# Reading an antibody interface with an HMA domain, one mutant at a time

The target is an HMA domain-containing protein from Sulfuricurvum: MGRIILGMLLVSSLMYGREWTLHIEGMHCIACTLAVKKALYGVKGVTNAKVNFKTQTAVVTADETVTLRMMQDAVQQTGYTANALIRH

The starting binder is an antibody Fv: VH: QITLKESGPTLVKPTQTLTLTCTVSGFSLTSAFVNWIRQPPGKALEWLGVIFHKGYKLYNAAFMSRLTITKDNSKNQVVLTMNNMDPVDTATYYCARPSESKDSFALAYWGQGTLVTVSS VL: DIQMTQSPSSLSASVGDRVTITCKASQDIDDDLAWYQQKPGKAPKLLIYDATNRDTGVPDRFSGSGYGTDFTFTISSLQPEDIATYFCQQYLSLRDTFGQGTKLEIK

This is the structural model for those sequences.
Amino acid sequence: MGRIILGMLLVSSLMYGREWTLHIEGMHCIACTLAVKKALYGVKGVTNAKVNFKTQTAVVTADETVTLRMMQDAVQQTGYTANALIRH
Amino acid sequence: QITLKESGPTLVKPTQTLTLTCTVSGFSLTSAFVNWIRQPPGKALEWLGVIFHKGYKLYNAAFMSRLTITKDNSKNQVVLTMNNMDPVDTATYYCARPSESKDSFALAYWGQGTLVTVSS
Amino acid sequence: DIQMTQSPSSLSASVGDRVTITCKASQDIDDDLAWYQQKPGKAPKLLIYDATNRDTGVPDRFSGSGYGTDFTFTISSLQPEDIATYFCQQYLSLRDTFGQGTKLEIK
Repeated sequence: MGRIILGMLLVSSLMYGREWTLHIEGMHCIACTLAVKKALYGVKGVTNAKVNFKTQTAVVTADETVTLRMMQDAVQQTGYTANALIRH
Repeated sequence: QITLKESGPTLVKPTQTLTLTCTVSGFSLTSAFVNWIRQPPGKALEWLGVIFHKGYKLYNAAFMSRLTITKDNSKNQVVLTMNNMDPVDTATYYCARPSESKDSFALAYWGQGTLVTVSS
Repeated sequence: DIQMTQSPSSLSASVGDRVTITCKASQDIDDDLAWYQQKPGKAPKLLIYDATNRDTGVPDRFSGSGYGTDFTFTISSLQPEDIATYFCQQYLSLRDTFGQGTKLEIK
């Protein structure tokens, strides 16, 4: 039976971090970047978030439990919109 | 000149709701954000929460069940509401904000603070 | 939450002494750390932001260093007006946290 082997592989995958690059629409100010940074750190499983207002991007490091939707929902609360540029 | 000033009652009875107002000047609440911090007598500062320029709010988990922060941009006011006050909530309450120029959450501007005593 | 352990809790030194205060974070906070001075009956005053940068108008006898978990605040030559309580604050995580403070007195 392959279920135990599959379960161990899924656990191993969930133990590795992932990096996301998000485009944050309409972010052109210091207060914008700080709000987005705090919102992303509020997502359980996010371990790092670096936000750049010049490029309108956020580079987020998170565990396998974090989805794009979770990050988009968090950023939406700030009044901005996040879209994925790169998923690893 | 950037200023923040806390106002509200100085004495509150246990179980009552505290409402404090931070009145700001020299900047717009549409482009900045305001934190609330308290300090029990002789003790460390406690961060309570923040309201961002677009109305996004974050609260300290220890207080979030009874804490609300709101603002009125046109009146230059940020309001702290804390329900079910207890004597342990006796503290000086501050509003504070970062500097725009530093790209940092470090709190460059503080109000003078207001002491709130919770007592029968 | 990220805990900030500040030491010492109190310190007595002479005018002209070099004073060192430390903060240790329970997890890596990069350089998202500030140092504040608080005199009796007054609001805190920002001295150092992002671990190493003096705020505008802060005398150069005040300095900060560190990155990650271990941070140091230094007064190179203590002055009488430096009697205060000093606090660190981390602001990397969702919720900011403060050290318990160091009460500095002149001998």

Binder residues carry H: for the heavy chain or L: for the light chain, and target residues have no prefix. Numbering runs sequentially along each chain. All structures and outcomes here are predictions, with no measured affinities behind them.

The site centres on the target's helical stretch from I30 to G42. The heavy chain covers its largely nonpolar residues, including A31, L34 and A35, and reaches Q77, T78 and Y80. The light chain meets K37, K38, Y41 and G42.

## 1. What does H to P at position H:53 do?

Predicted affinity is far lower. In CDR-H2, H:H53 rests against A31 and C32 and hydrogen bonds to Y80. Proline cannot make that bond and restricts the backbone, but the mutant has no reliable pose to show whether either matters. The start remains the working design.

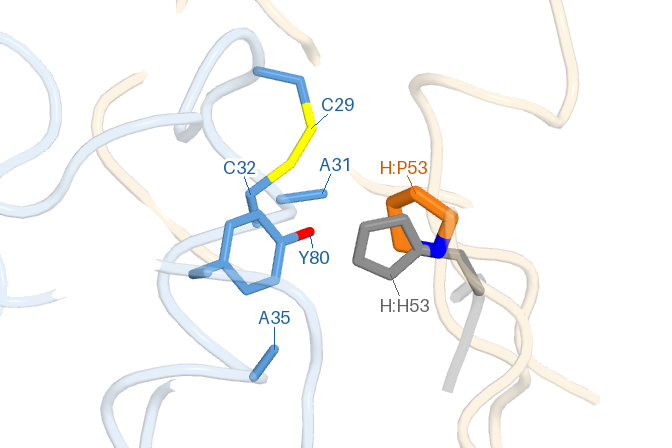
H to P at H:53 near C29, A31, C32 and Y80, with the old side chain gray, the new one orange and target residues blue. Dashes in these pictures mark polar contacts in a single prediction; the description keeps to bonds found in a majority of the models.

## 2. How does D to V at position L:32 fare?

It comes out far behind in the prediction and is dropped. L:D32, in CDR-L1, forms a salt bridge with K37. The mutant cannot be placed with confidence, plausibly because valine leaves that lysine without its charged partner.

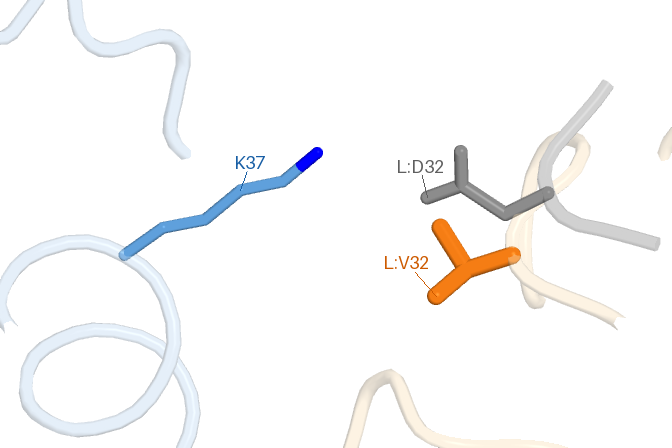
D to V at L:32, beside K37.

## 3. What about F to I at H:33, K to L at H:54 and F to L at H:105?

This mutant is much less likely to bind, by the model, and is set aside. H:F33 contacts A31 and L34, H:K54 contacts Y80, and H:F105 covers L34 and K38. All three heavy-chain CDRs change and no dependable complex emerges, so the cause cannot be isolated.

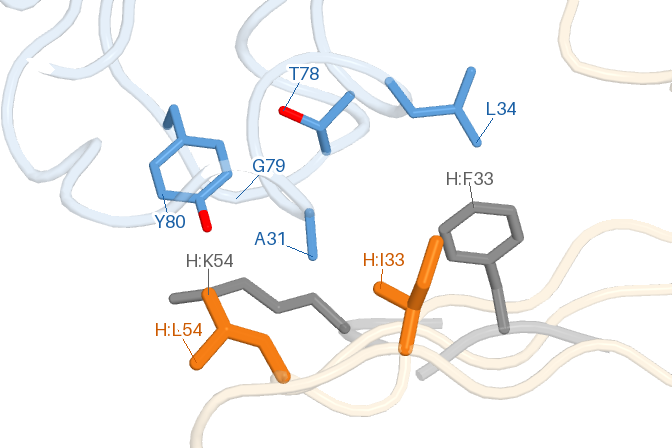
K to L at H:54 and F to I at H:33, with A31, L34 and Y80.

## 4. Does K to R at position H:54 matter?

Predicted affinity is about the same. Arginine keeps the positive charge and the contact with Y80, and adds a hydrogen bond to the G79 backbone. That bond brings no evident advantage, and lysine stays.

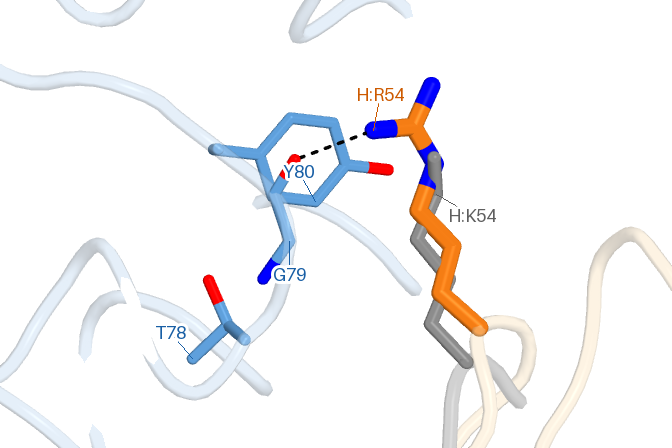
K to R at H:54, with T78, G79 and Y80.

## 5. What follows from F to Y at H:33, Y to T at H:56 and Y to E at L:91?

The combination is far inferior by the score and is not kept. Beforehand, H:F33 meets A31 and L34, H:Y56 spans A39, Q77 and T78, and the L:Y91 backbone hydrogen bonds to K38. Threonine may be too small to replace the ring at H:56, but with no trustworthy pose, any of the substitutions could be responsible.

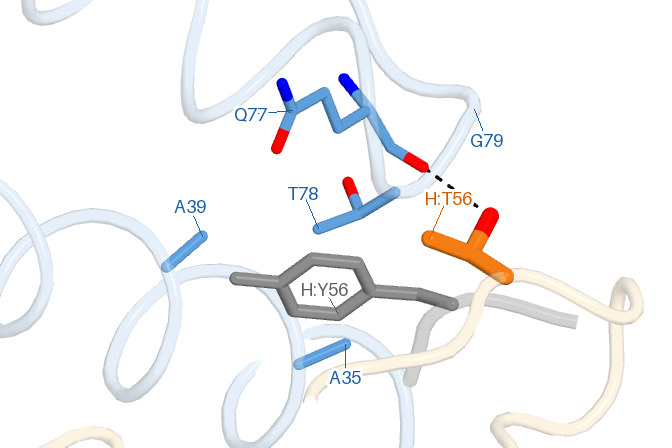
Y to T at H:56, near A39, Q77 and T78.

## 6. What happens with L to T at position L:94?

Predicted affinity is higher, and this becomes the working design. The CDR-L3 residue shifts its contact from G42 to Y41. A smaller, polar side chain may fit more comfortably at this end of the helix.

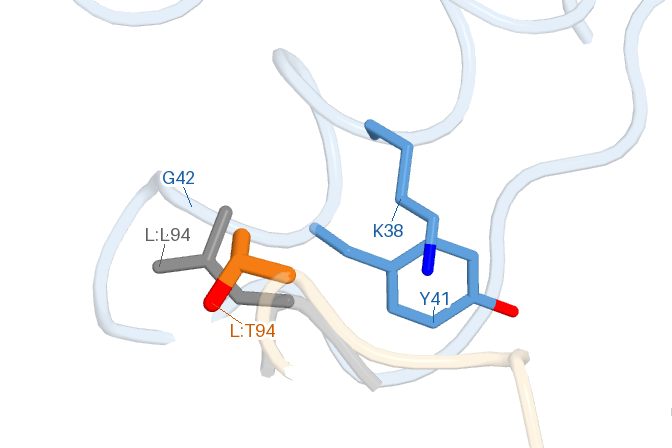
L to T at L:94, with K38, Y41 and G42.

## 7. How do F to L at H:33 and H to P at H:53 fare together?

The pair comes out ahead in the prediction, and both are carried forward. H:L33 keeps the contacts with A31 and L34. H:P53 gives up the hydrogen bond to Y80 but nestles against C29 and C32 as well as A31, while H:F52 gains contact with L34.

Proline alone fared very poorly in mutant 1, so its effect appears to depend on context. The smaller residue at H:33 may let the loops settle differently, although L:T94 is now present too.

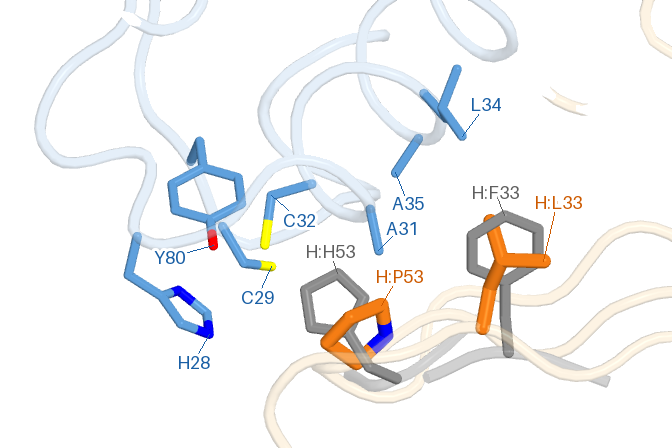
H to P at H:53 and F to L at H:33, with C29, A31, C32, L34 and Y80.

## 8. What do T to Q at H:30 and P to V at H:98 do?

They are predicted to diminish binding, and neither is kept. The hydrogen bond from H:30 to the target's H28 survives, since it uses the binder's backbone. H:V98 presses on L34, which proline only grazed, but H:D103 loses I30. Removing the proline may reshape CDR-H3.

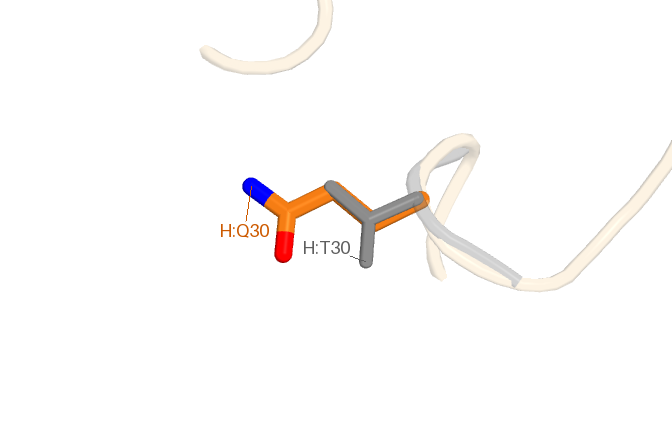
T to Q at H:30, with no target residue near enough to draw.

## 9. What about S to L at H:31 and F to W at H:52?

Predicted affinity is much lower, so the working design stands. H:S31 sits against C29, whereas leucine only brushes H28, C29 and A31. Tryptophan retains L34, A35 and K38 and adds a hydrogen bond to the A31 backbone. Both side chains grow, so crowding may outweigh the new bond.

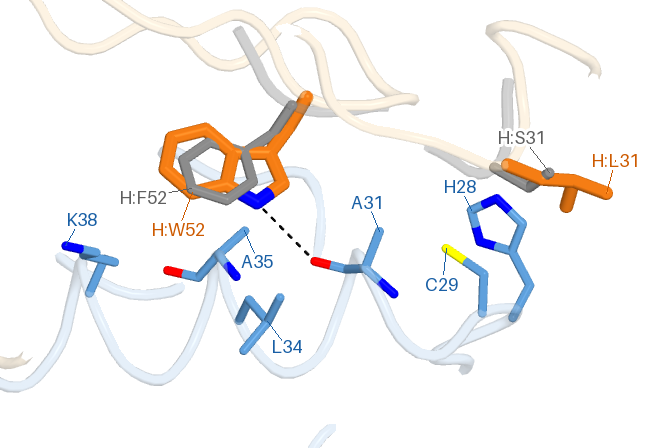
F to W at H:52 and S to L at H:31, with C29, A31, L34, A35 and K38.

## 10. Does D to P at position H:103 change anything?

The prediction is essentially level, and aspartate stays. In CDR-H3, H:D103 contacts I30 and hydrogen bonds to T33, while proline merely skims I30 and L34. Either those contacts are worth little or a stiffer loop offsets their loss.

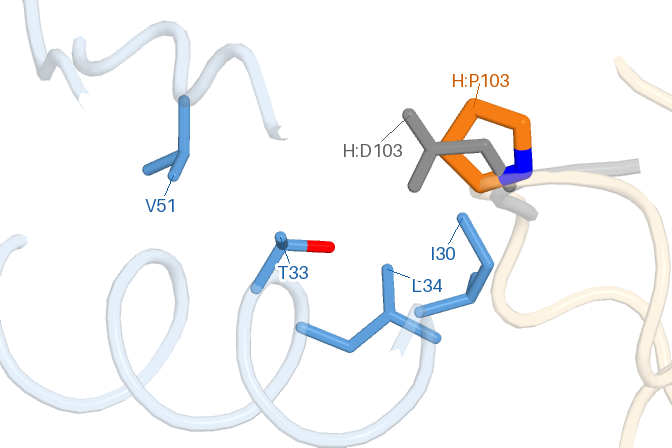
D to P at H:103, with I30, T33 and L34.

## 11. How do K to L at H:54, E to S at H:100 and L to G at L:92 compare?

The mutant roughly ties with the working design by the score and is not adopted. Leucine at H:54 still lies against H28, G79 and Y80, without lysine's hydrogen bond to the G79 backbone. H:100 hardly reaches I30 in either form. Glycine at L:92 surrenders most of the Y41 contact, while L:T94 gains a hydrogen bond to the G42 backbone. Gains and losses may cancel.

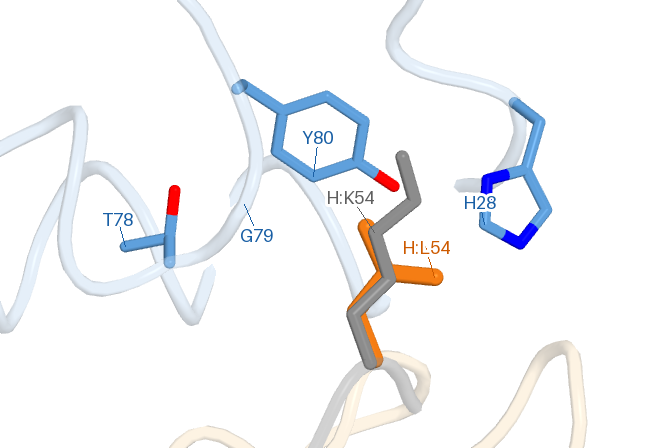
K to L at H:54, with H28, G79 and Y80.

## 12. What comes of P to L at H:53 and P to I at H:98?

This pair falls far behind in the prediction and is discarded. H:L53 keeps A31 but loses C29 and C32, and H:I98, like proline, scarcely meets L34. Replacing both prolines may loosen the loops, though their separate effects are unknown.

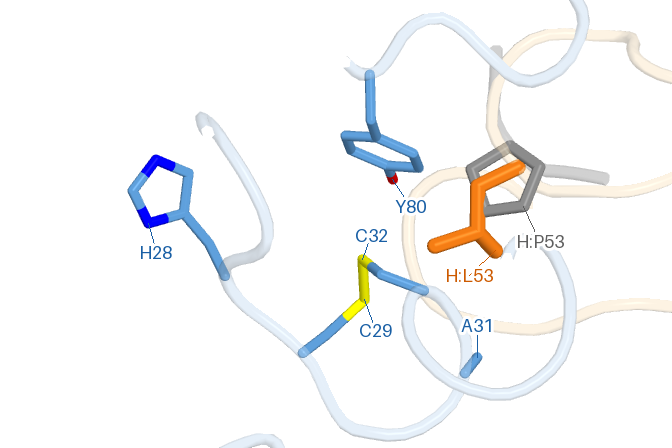
P to L at H:53, with C29, A31 and C32.

## 13. What does L to I at position H:33 do?

The mutant is less likely to bind, by the model, so leucine stays. Both isomers contact A31 and L34 from CDR-H1, but with isoleucine, H:P53 loses C32. Branching closer to the backbone may nudge the neighbouring loop.

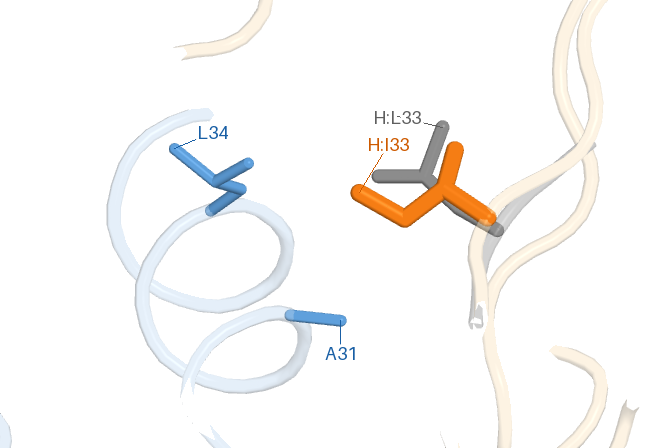
L to I at H:33, with A31 and L34.

## 14. What about P to D at H:53, D to E at L:32 and T to D at L:94?

Predicted affinity hardly moves, and the working design is unchanged. H:D53 trades packing against C29, A31 and C32 for a hydrogen bond to Y80, the partner histidine once had. L:E32 preserves the K37 salt bridge, although L:D30 loses one with K50. L:D94 rests on G42, where threonine now makes only light contact. The tie may hide offsetting effects.

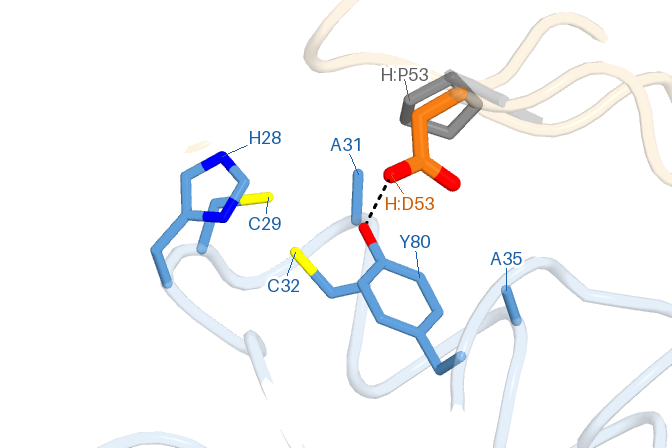
P to D at H:53, with C29, A31, C32 and Y80.

## 15. How do K to R at H:102, D to P at H:103 and F to G at H:105 fare?

Together they are predicted to boost binding, and all enter the working design. H:R102 just reaches I30, where lysine had no stable contact. H:P103 keeps I30 but lacks the bond to T33. H:G105 gives up phenylalanine's packing against L34 and K38, leaving a faint touch on L34, and L:T94 gains a hydrogen bond to the K38 backbone.

The contacts do not readily explain the gain. Proline alone was neutral in mutant 10, so the other substitutions probably contribute, perhaps by reshaping CDR-H3.

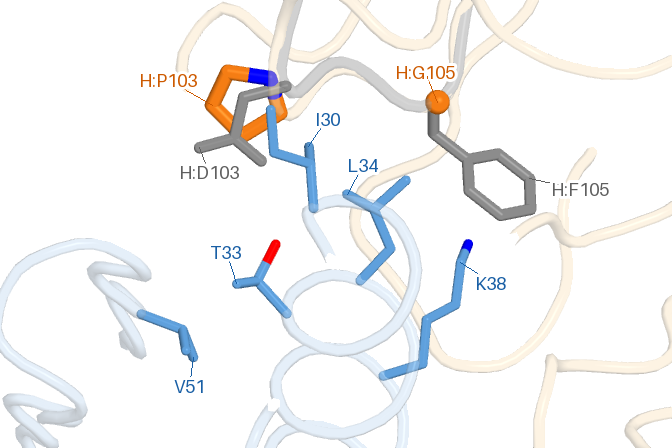
D to P at H:103 and F to G at H:105, with I30, T33, L34 and K38.

## 16. What follows from Y to L at H:56 and R to S at H:102?

The result is far inferior by the score and is not kept. H:L56 holds Q77 and T78 but no longer reaches A39, while H:102 remains marginal at I30. Elsewhere, H:L33 loses A31 and L:T94 loses its bond to the K38 backbone. Loss of the tyrosine ring seems the likelier cause, but no mutant tests it alone.

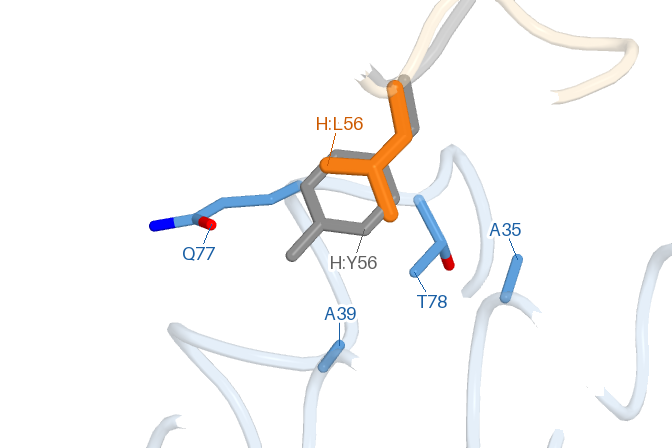
Y to L at H:56, with A39, Q77 and T78.

## What this target wants from a binder

The best design overall is mutant 15, with predicted affinity far higher than the start: VH: QITLKESGPTLVKPTQTLTLTCTVSGFSLTSALVNWIRQPPGKALEWLGVIFPKGYKLYNAAFMSRLTITKDNSKNQVVLTMNNMDPVDTATYYCARPSESRPSGALAYWGQGTLVTVSS VL: DIQMTQSPSSLSASVGDRVTITCKASQDIDDDLAWYQQKPGKAPKLLIYDATNRDTGVPDRFSGSGYGTDFTFTISSLQPEDIATYFCQQYLSTRDTFGQGTKLEIK

It carries L to T at L:94, F to L at H:33, H to P at H:53, K to R at H:102, D to P at H:103 and F to G at H:105.

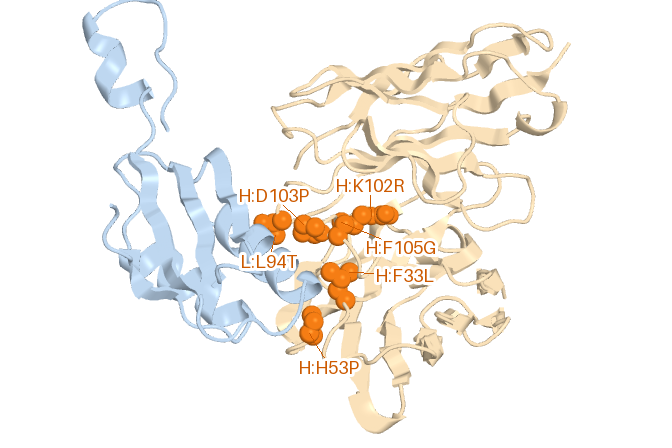
The final complex, with the target pale blue, the binder pale orange and side chains that differ from the start as orange spheres.

Over the target's C29 to A35 surface, the predictions favor compact, nonpolar packing: H:L33 paired with H:P53, alongside H:F52 and a small H:S31. They also appear to favor tyrosine at H:56, bridging A39, Q77 and T78. In CDR-H3, H:R102, H:P103 and H:G105 are favored as a set. H:54 is more permissive, accepting arginine or, in combination, leucine against Y80.

On the light chain, the favored designs match the target's lysines with acids: L:D32 with K37, L:D96 with K38 and L:D30 with K50. Only the first pairing is probed directly. The backbones of L:Y91 and L:S93 also hold K38, and threonine is preferred to leucine at L:94.

The predictions argue against valine at L:32, isoleucine at H:33, and proline at H:53 in the otherwise unchanged start. Less certainly, since these substitutions come in groups, they disfavor enlarging H:31 and H:52 together, shrinking H:Y56 and replacing H:P98.